The nanobody covered a patch of a DJ-1/PfpI family protein from Enterobacterales where several short helical stretches meet a loop. This surface mixes small nonpolar side chains with charged ones and exposed backbone. Every structure and every effect on binding described here was computed by a predictive model, and none was measured.

Target sequence: FRSLFDAVVLPGGPQGSANLAANPAVIAFVARHDAAGKLICPICSAAARVLGAHGLLKGRRYVCSGDLWKAVPEGVYVDAPVVEDGNLISGKGLGHVFDFALTLSARLLGDDVPVREQAEHIYYSW

Starting nanobody sequence: DVQLQESGGGLVQAGGSLRLSCAASGSILYALEIGWWRQAPGKEREFVARILYSEKPKLADSVKGRFTISIDSAENTLALQMNRLKPEDTAVYYCFAIDESEYWGQGTQVTVSS

Backbone model:
């Protein structure tokens, strides 16, 4: 698979994230996009379970759910709803999914204005 | 509730071997990290060994070459094979897991006599 996407979004969930983390093709796919500077967007447990478990969080600022950060000492955990560090956009969990999605959208568009209009349209303060 | 229960501790002579087991609740072997810590009298808990998902096991420098950590998926257990035991390995050994929360077993005593 030669073409690259603009962003790779990694959903949470303990079983789903475990299955993704165990698949070498998925990890290679994520690593290729990361190396190319494409957006890597884990939410909830995915930052730790998928990226952290394979050394992709070394020296990078990120957030994840629960106590999972304790298993990734080489990353720089920042307890916030959404954390951006270069091409890495991570979200803490489901309660922040709108902040996560809107932040990702603004990065894809390179423009906050249409994203703020969409947030207002759905009655969400962003 | 997640439960971790250690077994296999005991008294052994220096140079001997011992195998610890940790019985785990069904899903905890899918935890991001699972492993062993130990605590000698009057000391803080210290890392012994861990397994992350598909990563190679990591062991503390003091036990490398002597201890092996493994998961038996069929038995749903975590194991620590301890060879060439030394008196300084005497400690309470705790099974632990890190997932959405941090979980600890009750501990099993290992005593290595000279």
């Amino acid at each position: 698979f030669r073409s690259l996407f603009d962003a790779v979004v990694l959903p949470g969930g303990p079983q789903g994230s475990a299955n993704l983390a165990a698949n070498p093709a998925v990890i290679a796919f994520v690593a290729r996009h990361d190396a190319a500077g494409k957006l890597i967007c884990p939410i909830c447990s995915a930052a730790a379970r998928v990226l952290g478990a394979h050394g992709l969080l070394k020296g990078r600022r990120y957030v994840c759910s629960g106590d999972l950060w304790k298993a990734v000492p080489e990353g720089v955990y920042v307890d916030a709803p959404v954390v951006e560090d270069g091409n890495l956009i991570s979200g803490k969990g489901l309660g922040h999914v709108f902040d996560f999605a809107l932040t990702l959208s603004a990065r894809l568009l390179g423009d906050d204005v249409p994203v703020r209009e969409q947030a207002e349209h759905i009655y969400y303060s962003w | 509730d997640v439960q971790l229960q250690e077994s296999g501790g005991g008294l052994v002579q220096a140079g001997g071997s011992l195998r610890l087991s940790c019985a785990a609740s069904g899903s905890i072997l899918y935890a991001l990290e699972i492993g062993w810590w130990r605590q000698a009298p009057g000391k803080e808990r210290e890392f012994v060994a861990r397994i992350l998902y598909s990563e190679k096991p990591k062991l503390a420098d003091s036990v490398k070459g002597r201890f092996t950590i493994s998961i038996d998926s069929a038995e749903n257990t975590l194991a620590l094979q301890m060879n060439r035991l030394k008196p300084e390995d005497t400690a309470v050994y705790y099974c632990f897991a890190i997932d959405e929360s941090e979980y600890w077993g009750q501990g099993t005593q290992v005593t290595v006599s000279s």

Residues are numbered sequentially along each chain, without an antibody numbering scheme, and all swaps were in the binder. At the outset, CDR1 lay against target A48, L68 and A71, CDR2 reached target A18 to A53, and CDR3 ran along target S65 to A71. The starting design served as the first running best.

## S54M in CDR2

The first swap, S54M, replaced a serine that only grazed target H54. It was predicted to weaken binding. The model could not place the variant reliably, and so faint an original contact does not explain the loss.

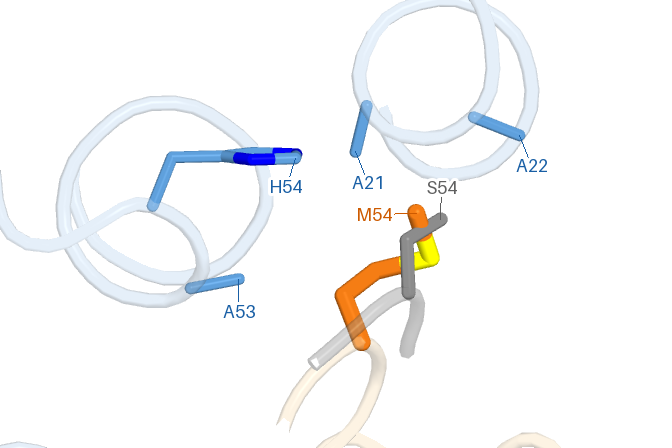
S54M near target A21, A22, A53 and H54, with the old side chain in gray, the new one in orange and target residues in blue. Here and below, any dashes link polar atoms that lie close in one sampled model; the description keeps to bonds found in a majority of the models.

## L52I and Y53F in CDR2

This design combined L52I with Y53F. Binder L52 brushed target A71, while Y53 rested against target A18, A21, R49 and A53 and hydrogen-bonded to R49. The pair was expected to weaken the complex, and no dependable pose emerged. Phenylalanine lacks the tyrosine hydroxyl, but this design could not separate that loss from the change at 52.

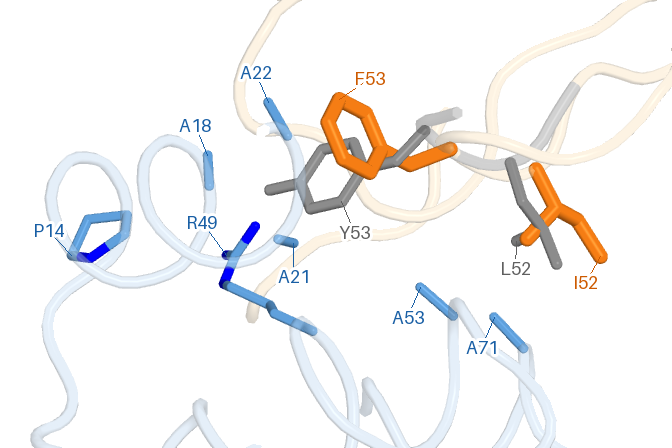
Y53F and L52I, with target A18, A21, R49, A53 and A71.

## E55M in CDR2

E55M changed a glutamate in marginal contact with target A53 and H54. The variant was predicted to preserve affinity and was not carried forward. The methionine settled against target A53, but this peripheral contact apparently added little, and the charge seemed dispensable.

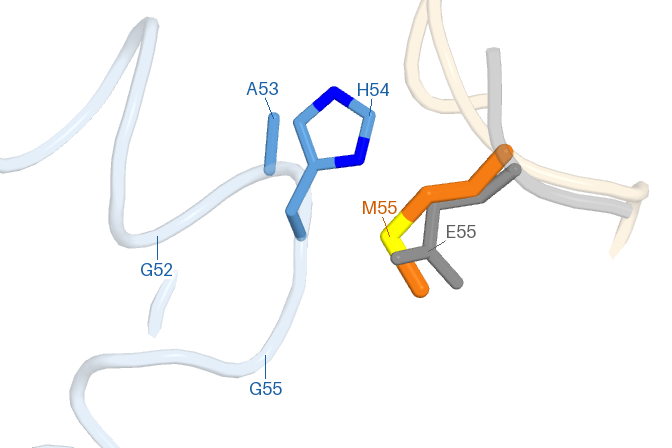
E55M beside target G52, A53, H54 and G55.

## L52D in CDR2

L52D put an acid in place of the leucine at the edge of target A71. The computed comparison favored the running best, and the variant's placement was uncertain. Since the leucine hardly met the target, its role may have been to support the binder's own loop.

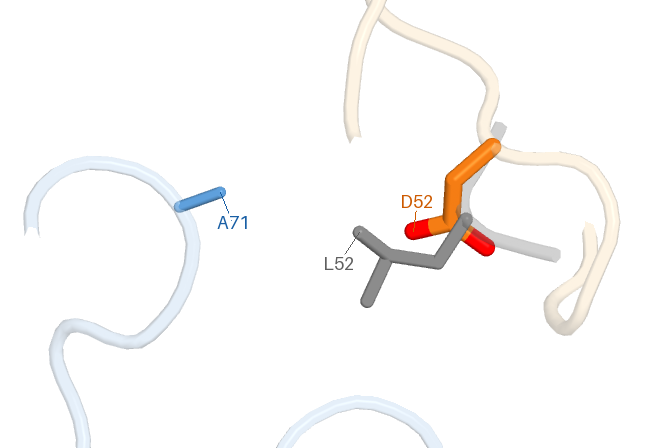
L52D near target A71.

## E102W in CDR3

Binder E102 formed a salt bridge with target K70 and a hydrogen bond from its backbone to target D67. Swapping it for tryptophan, E102W, lowered the predicted affinity and left no trustworthy pose. A large ring may be a poor match for this charged part of the target.

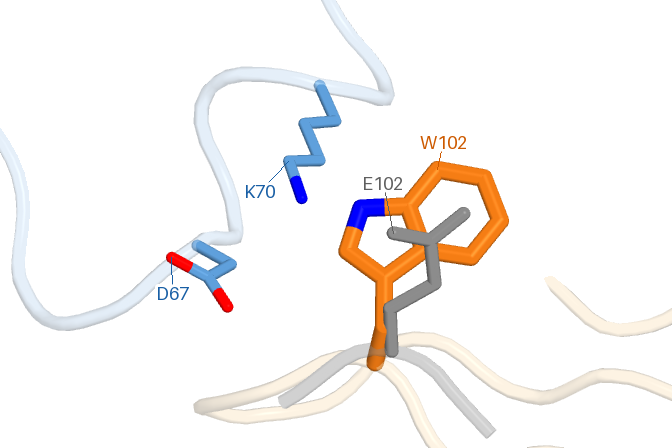
E102W with target D67 and K70.

## E55G in CDR2 and I98V in CDR3

E55G removed the side chain that skimmed target A53 and H54, and I98V shortened one that lay against target K70 and A71. Together they were predicted to weaken binding. The binding geometry was unresolved, so a more flexible CDR2 and reduced packing by CDR3 both remained possible causes.

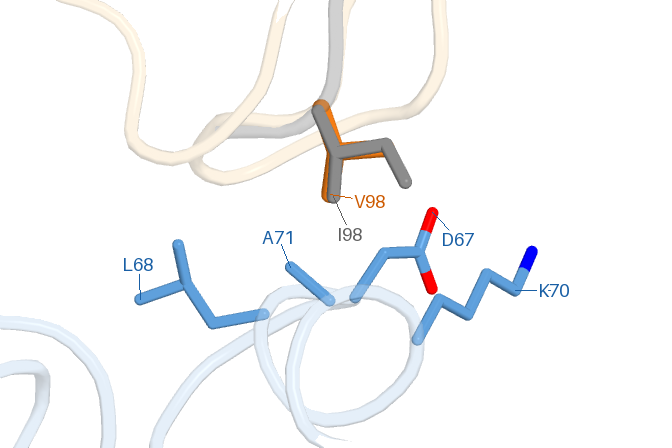
I98V with target D67, L68, K70 and A71.

## Y53L in CDR2

Y53L replaced the tyrosine that spanned target A18, A21, R49 and A53. It was expected to leave the complex about as stable as before, and the running best stood. Leucine kept only the contact with target A18, which binder Y30 now also touched, and binder E100 lost its salt bridge to target R49. Neither the ring nor its hydroxyl therefore seemed essential in this setting.

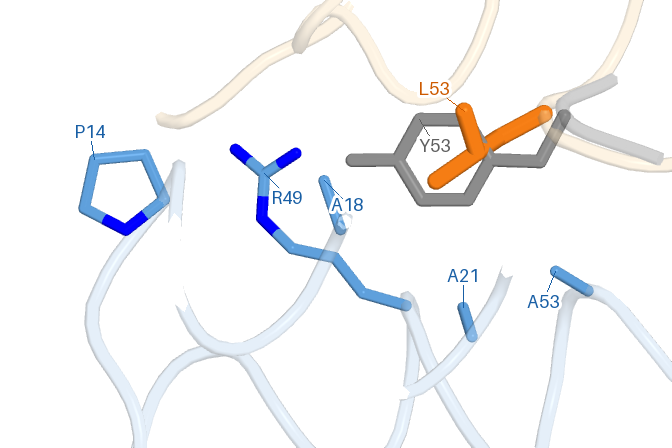
Y53L among target P14, A18, A21, R49 and A53.

## E102A in CDR3

E102A trimmed the glutamate that engaged target D67 and K70 to a methyl group. The model classed the variant as affinity-lowering and found no convincing pose. With both tryptophan and alanine faring poorly, bulk alone was an unlikely cause, and the position seemed to need a side chain able to make close polar contacts.

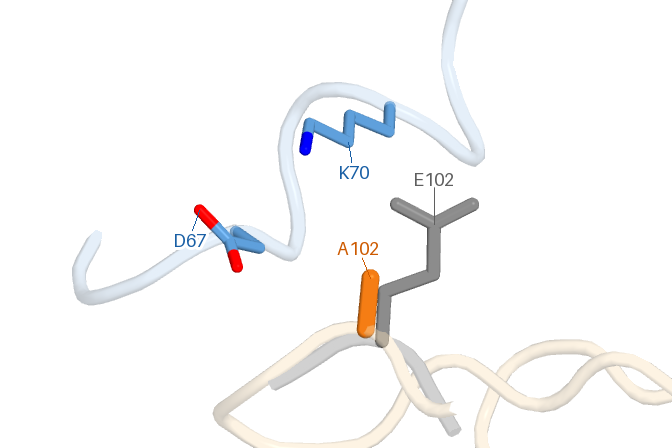
E102A with target D67 and K70.

## L52I in CDR2

L52I, made alone this time, altered the leucine bordering target A71. The predicted advantage went to the running best, with no reliable placement for the variant. This swap could thus have accounted for the earlier result with Y53F. Because isoleucine is just as nonpolar, leucine's shape probably mattered, though the target contacts did not show why.

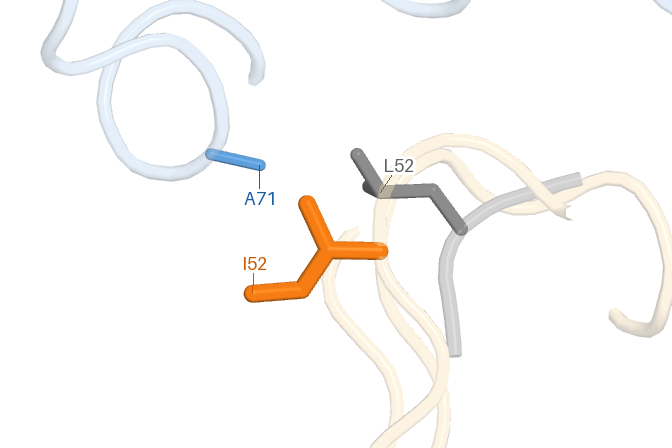
L52I near target A71.

## L32Y in CDR1 and Y53S in CDR2

L32Y enlarged a leucine nestled against target A48, L68 and A71, while Y53S cut back the tyrosine lying across target A18, A21, R49 and A53. The pair reduced the modelled affinity and gave no firm pose. A hydroxyl in a nonpolar hollow or lost packing at 53 could each have been responsible.

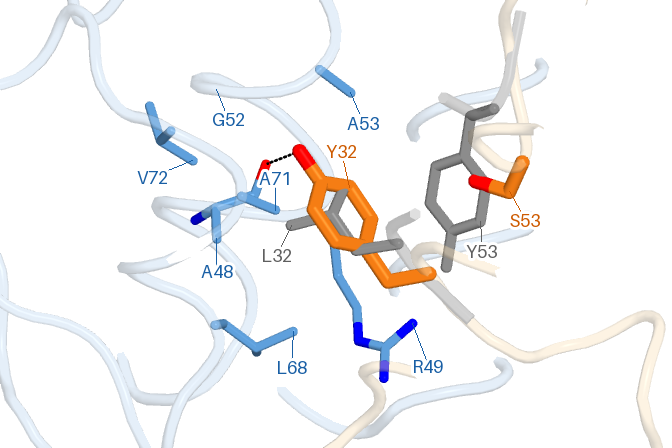
L32Y and Y53S, with target A48, R49, A53, L68, A71 and V72.

## R50Q in CDR2

R50Q neutralized a binder arginine that lightly touched target A71 and P73. It was predicted to weaken binding. The variant could not be positioned with confidence, and those slight contacts offered no clear explanation.

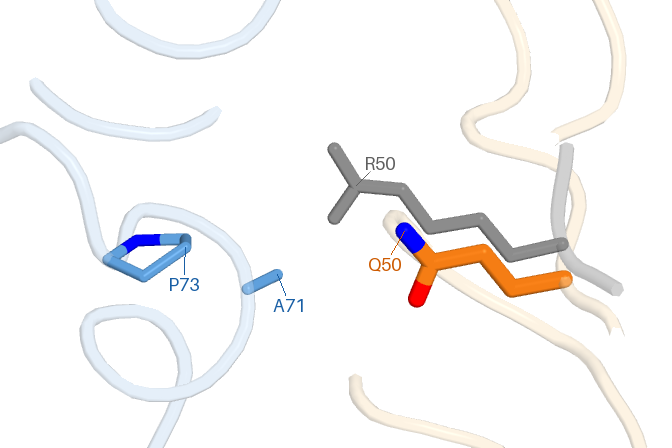
R50Q near target A71 and P73.

## D99Y in CDR3

D99Y replaced an aspartate that made a salt bridge with target R49 and a backbone-to-backbone hydrogen bond with target L68. The swap was expected to strengthen the complex, and this design became the running best.

The tyrosine hydrogen-bonded to target R49 through its backbone. Binder Y30 gained contact with target A18 and binder I98 with target L68, while binder E33 eased away from target A71 and binder Y53 lost its contact with target A18 and its bond to R49. The benefit probably came from this resettling of the loops, since the new ring had no evident target contact of its own.

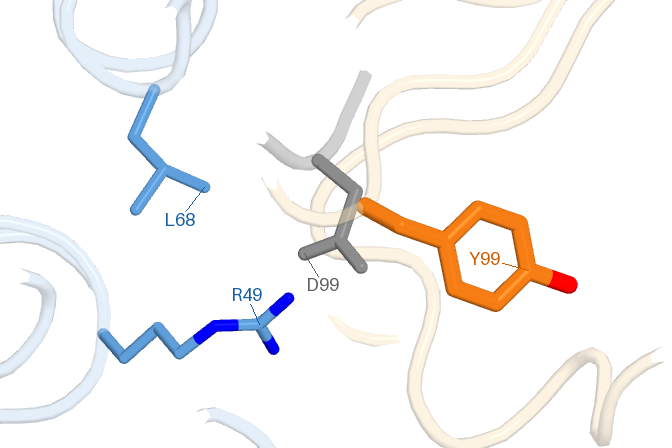
D99Y with target R49 and L68.

## L32Q in CDR1

In the new running best, binder L32 sat against target R49, L68 and A71. The swap L32Q was predicted to be strongly affinity-lowering, and no credible pose remained. A polar amide is costly to bury against leucine and alanine, which suggested that this site needs a nonpolar side chain.

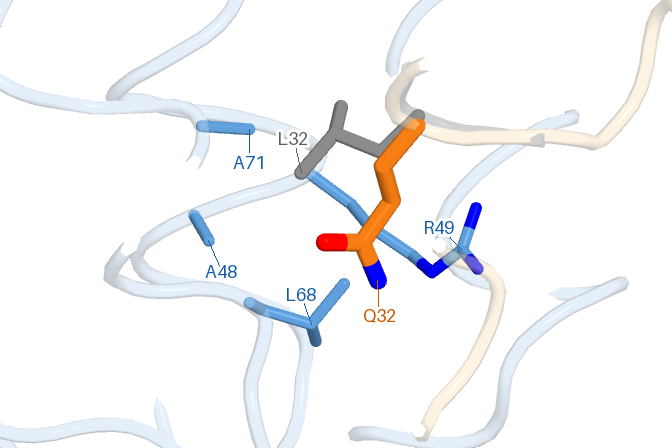
L32Q laid onto the earlier design's pose, with target A48, R49, L68 and A71.

## E33F in CDR1 and E100F in CDR3

This design paired E33F with E100F. Binder E33 just reached target K70 and A71, whereas E100 hydrogen-bonded to target S65, paired its backbone with that of D67 and lay against L68. The running best held a large predicted advantage, and the variant's pose was undetermined. Phenylalanine cannot supply a side-chain hydrogen bond at 100, although the swap at 33 may also have contributed.

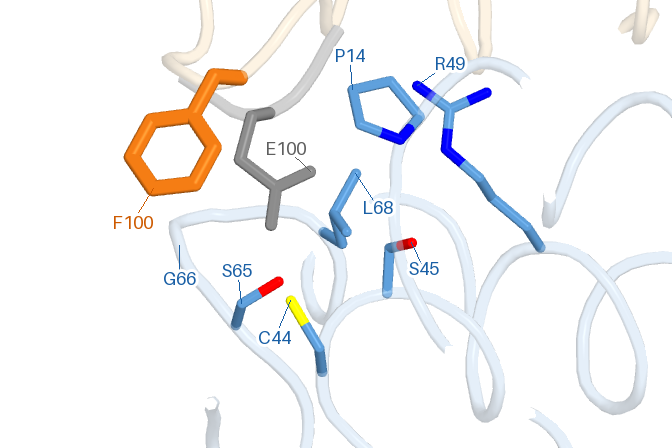
E100F with target S45, R49, S65, G66 and L68.

## E100N in CDR3

E100N substituted a shorter, neutral side chain for the glutamate that met target S65, D67 and L68. Predicted affinity fell sharply, and the model settled on no secure pose. Polarity alone was evidently insufficient. Glutamate's reach toward target S65, its negative charge near target R49, or both probably mattered.

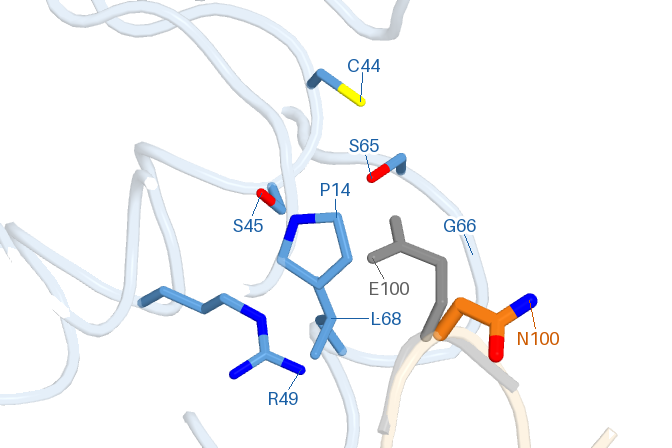
E100N laid onto the earlier design's pose, with target S45, R49, S65, G66 and L68.

## L32F in CDR1 and E102S in CDR3

L32F enlarged the leucine touching target R49, L68 and A71. E102S shortened the glutamate that formed a salt bridge with target K70 and both touched and backbone-bonded to D67. The pair was predicted to improve binding and became the running best.

F32 kept the leucine's contacts and added target A48 and V72. S102 gave up the salt bridge but kept the backbone bond and made a further hydrogen bond to target D67. Binder Y53 gained contact with target A21 and a bond to the backbone of A18, while binder I98 left target K70. The ring plausibly filled the hollow better, and serine offered a hydroxyl that alanine lacked, but neither swap could be credited alone.

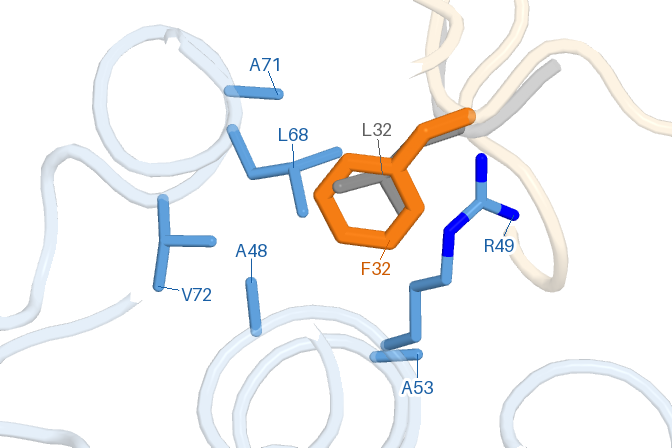
L32F among target A48, R49, A53, L68, A71 and V72.

## Y30L in CDR1 and E100W in CDR3

Y30L replaced a tyrosine that leaned on target Q15 and A18 and bonded through its backbone to R49. E100W replaced the glutamate at target S65, D67 and L68. The combination was expected to weaken the complex.

L30 kept only faint contact with target Q15 and R49. W100 retained the bonds to target S65 and D67 and lay against S65 and G66. Binder R50 and I98 gained contacts around target A71, while binder Y53 lost its bond to target A18. Lost packing at 30 or lost charge at 100 may have outweighed the gains.

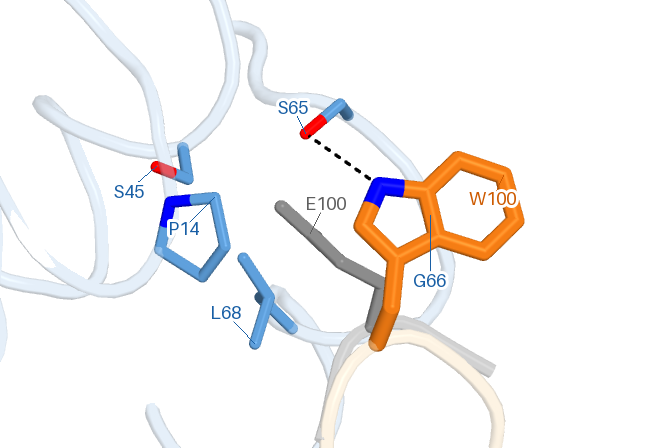
E100W with target P14, S45, S65, G66 and L68.

## P57I in CDR2

P57I replaced a proline with no lasting target contact. The variant was predicted to be strongly affinity-enhancing and became the running best. Isoleucine made no lasting contact either, but binder Y53 moved from target A18 and A21 to rest on target A53 and hydrogen-bond to the backbone of A71. Removing proline's backbone constraint may have let CDR2 seat differently, though the contacts did not fully explain so large a gain.

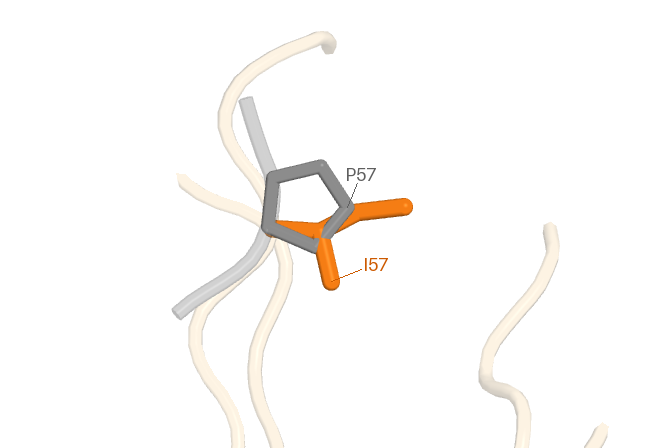
P57I, with no target residue close enough to be drawn.

## A31I in CDR1 and F96L in CDR3

A31I and F96L changed two residues that made no persistent contact with the target. The computed comparison favored the running best. Neither new side chain engaged the target, yet binder Y53 returned to target A18 and A21, giving up target A53 and A71, and binder E33 regained target A71. This reversal suggested an indirect effect on loop seating, from either swap or both.

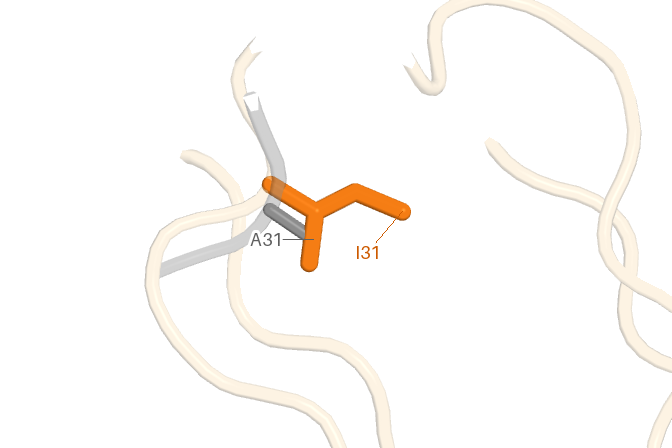
A31I, with no target residue close enough to be drawn.

## What the target asked of a binder

The best design carried L32F, P57I, D99Y and E102S. It was predicted to bind far better than the starting nanobody, with a confidently modelled interface.

Final sequence: DVQLQESGGGLVQAGGSLRLSCAASGSILYAFEIGWWRQAPGKEREFVARILYSEKIKLADSVKGRFTISIDSAENTLALQMNRLKPEDTAVYYCFAIYESSYWGQGTQVTVSS

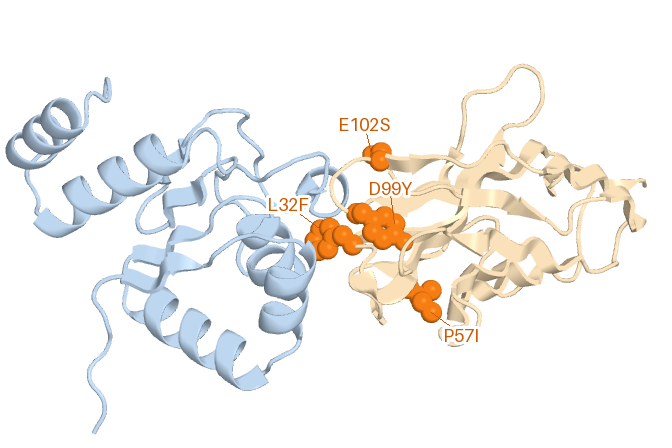
The final complex, with the target in pale blue, the binder in pale orange and the side chains that differ from the start as orange spheres.

The predictions favored a nonpolar side chain at binder position 32, with phenylalanine filling the hollow formed by target A48, R49, L68, A71 and V72. Beside it, binder Y30 covered target Q15 and A18, and its backbone, like that of binder Y99, bonded to target R49. In CDR3, the favored arrangement had I98 against target D67 and L68, a small hydrogen-bonding residue at 102 facing D67, and glutamate at 100. That glutamate bonded to target S65 and D67 and formed a salt bridge with R49 in the final model. The original salt bridges from binder positions 99 and 102 were not required.

In CDR2, binder Y53 and K56 bonded to the backbones of target A71 and A53 respectively, and isoleucine was favored over proline at 57. The predictions argued against glutamine at 32, asparagine at 100, and alanine or tryptophan at 102. They also favored keeping binder R50, L52 and S54, where every swap tried lowered the predicted affinity even though the original residues scarcely touched the target.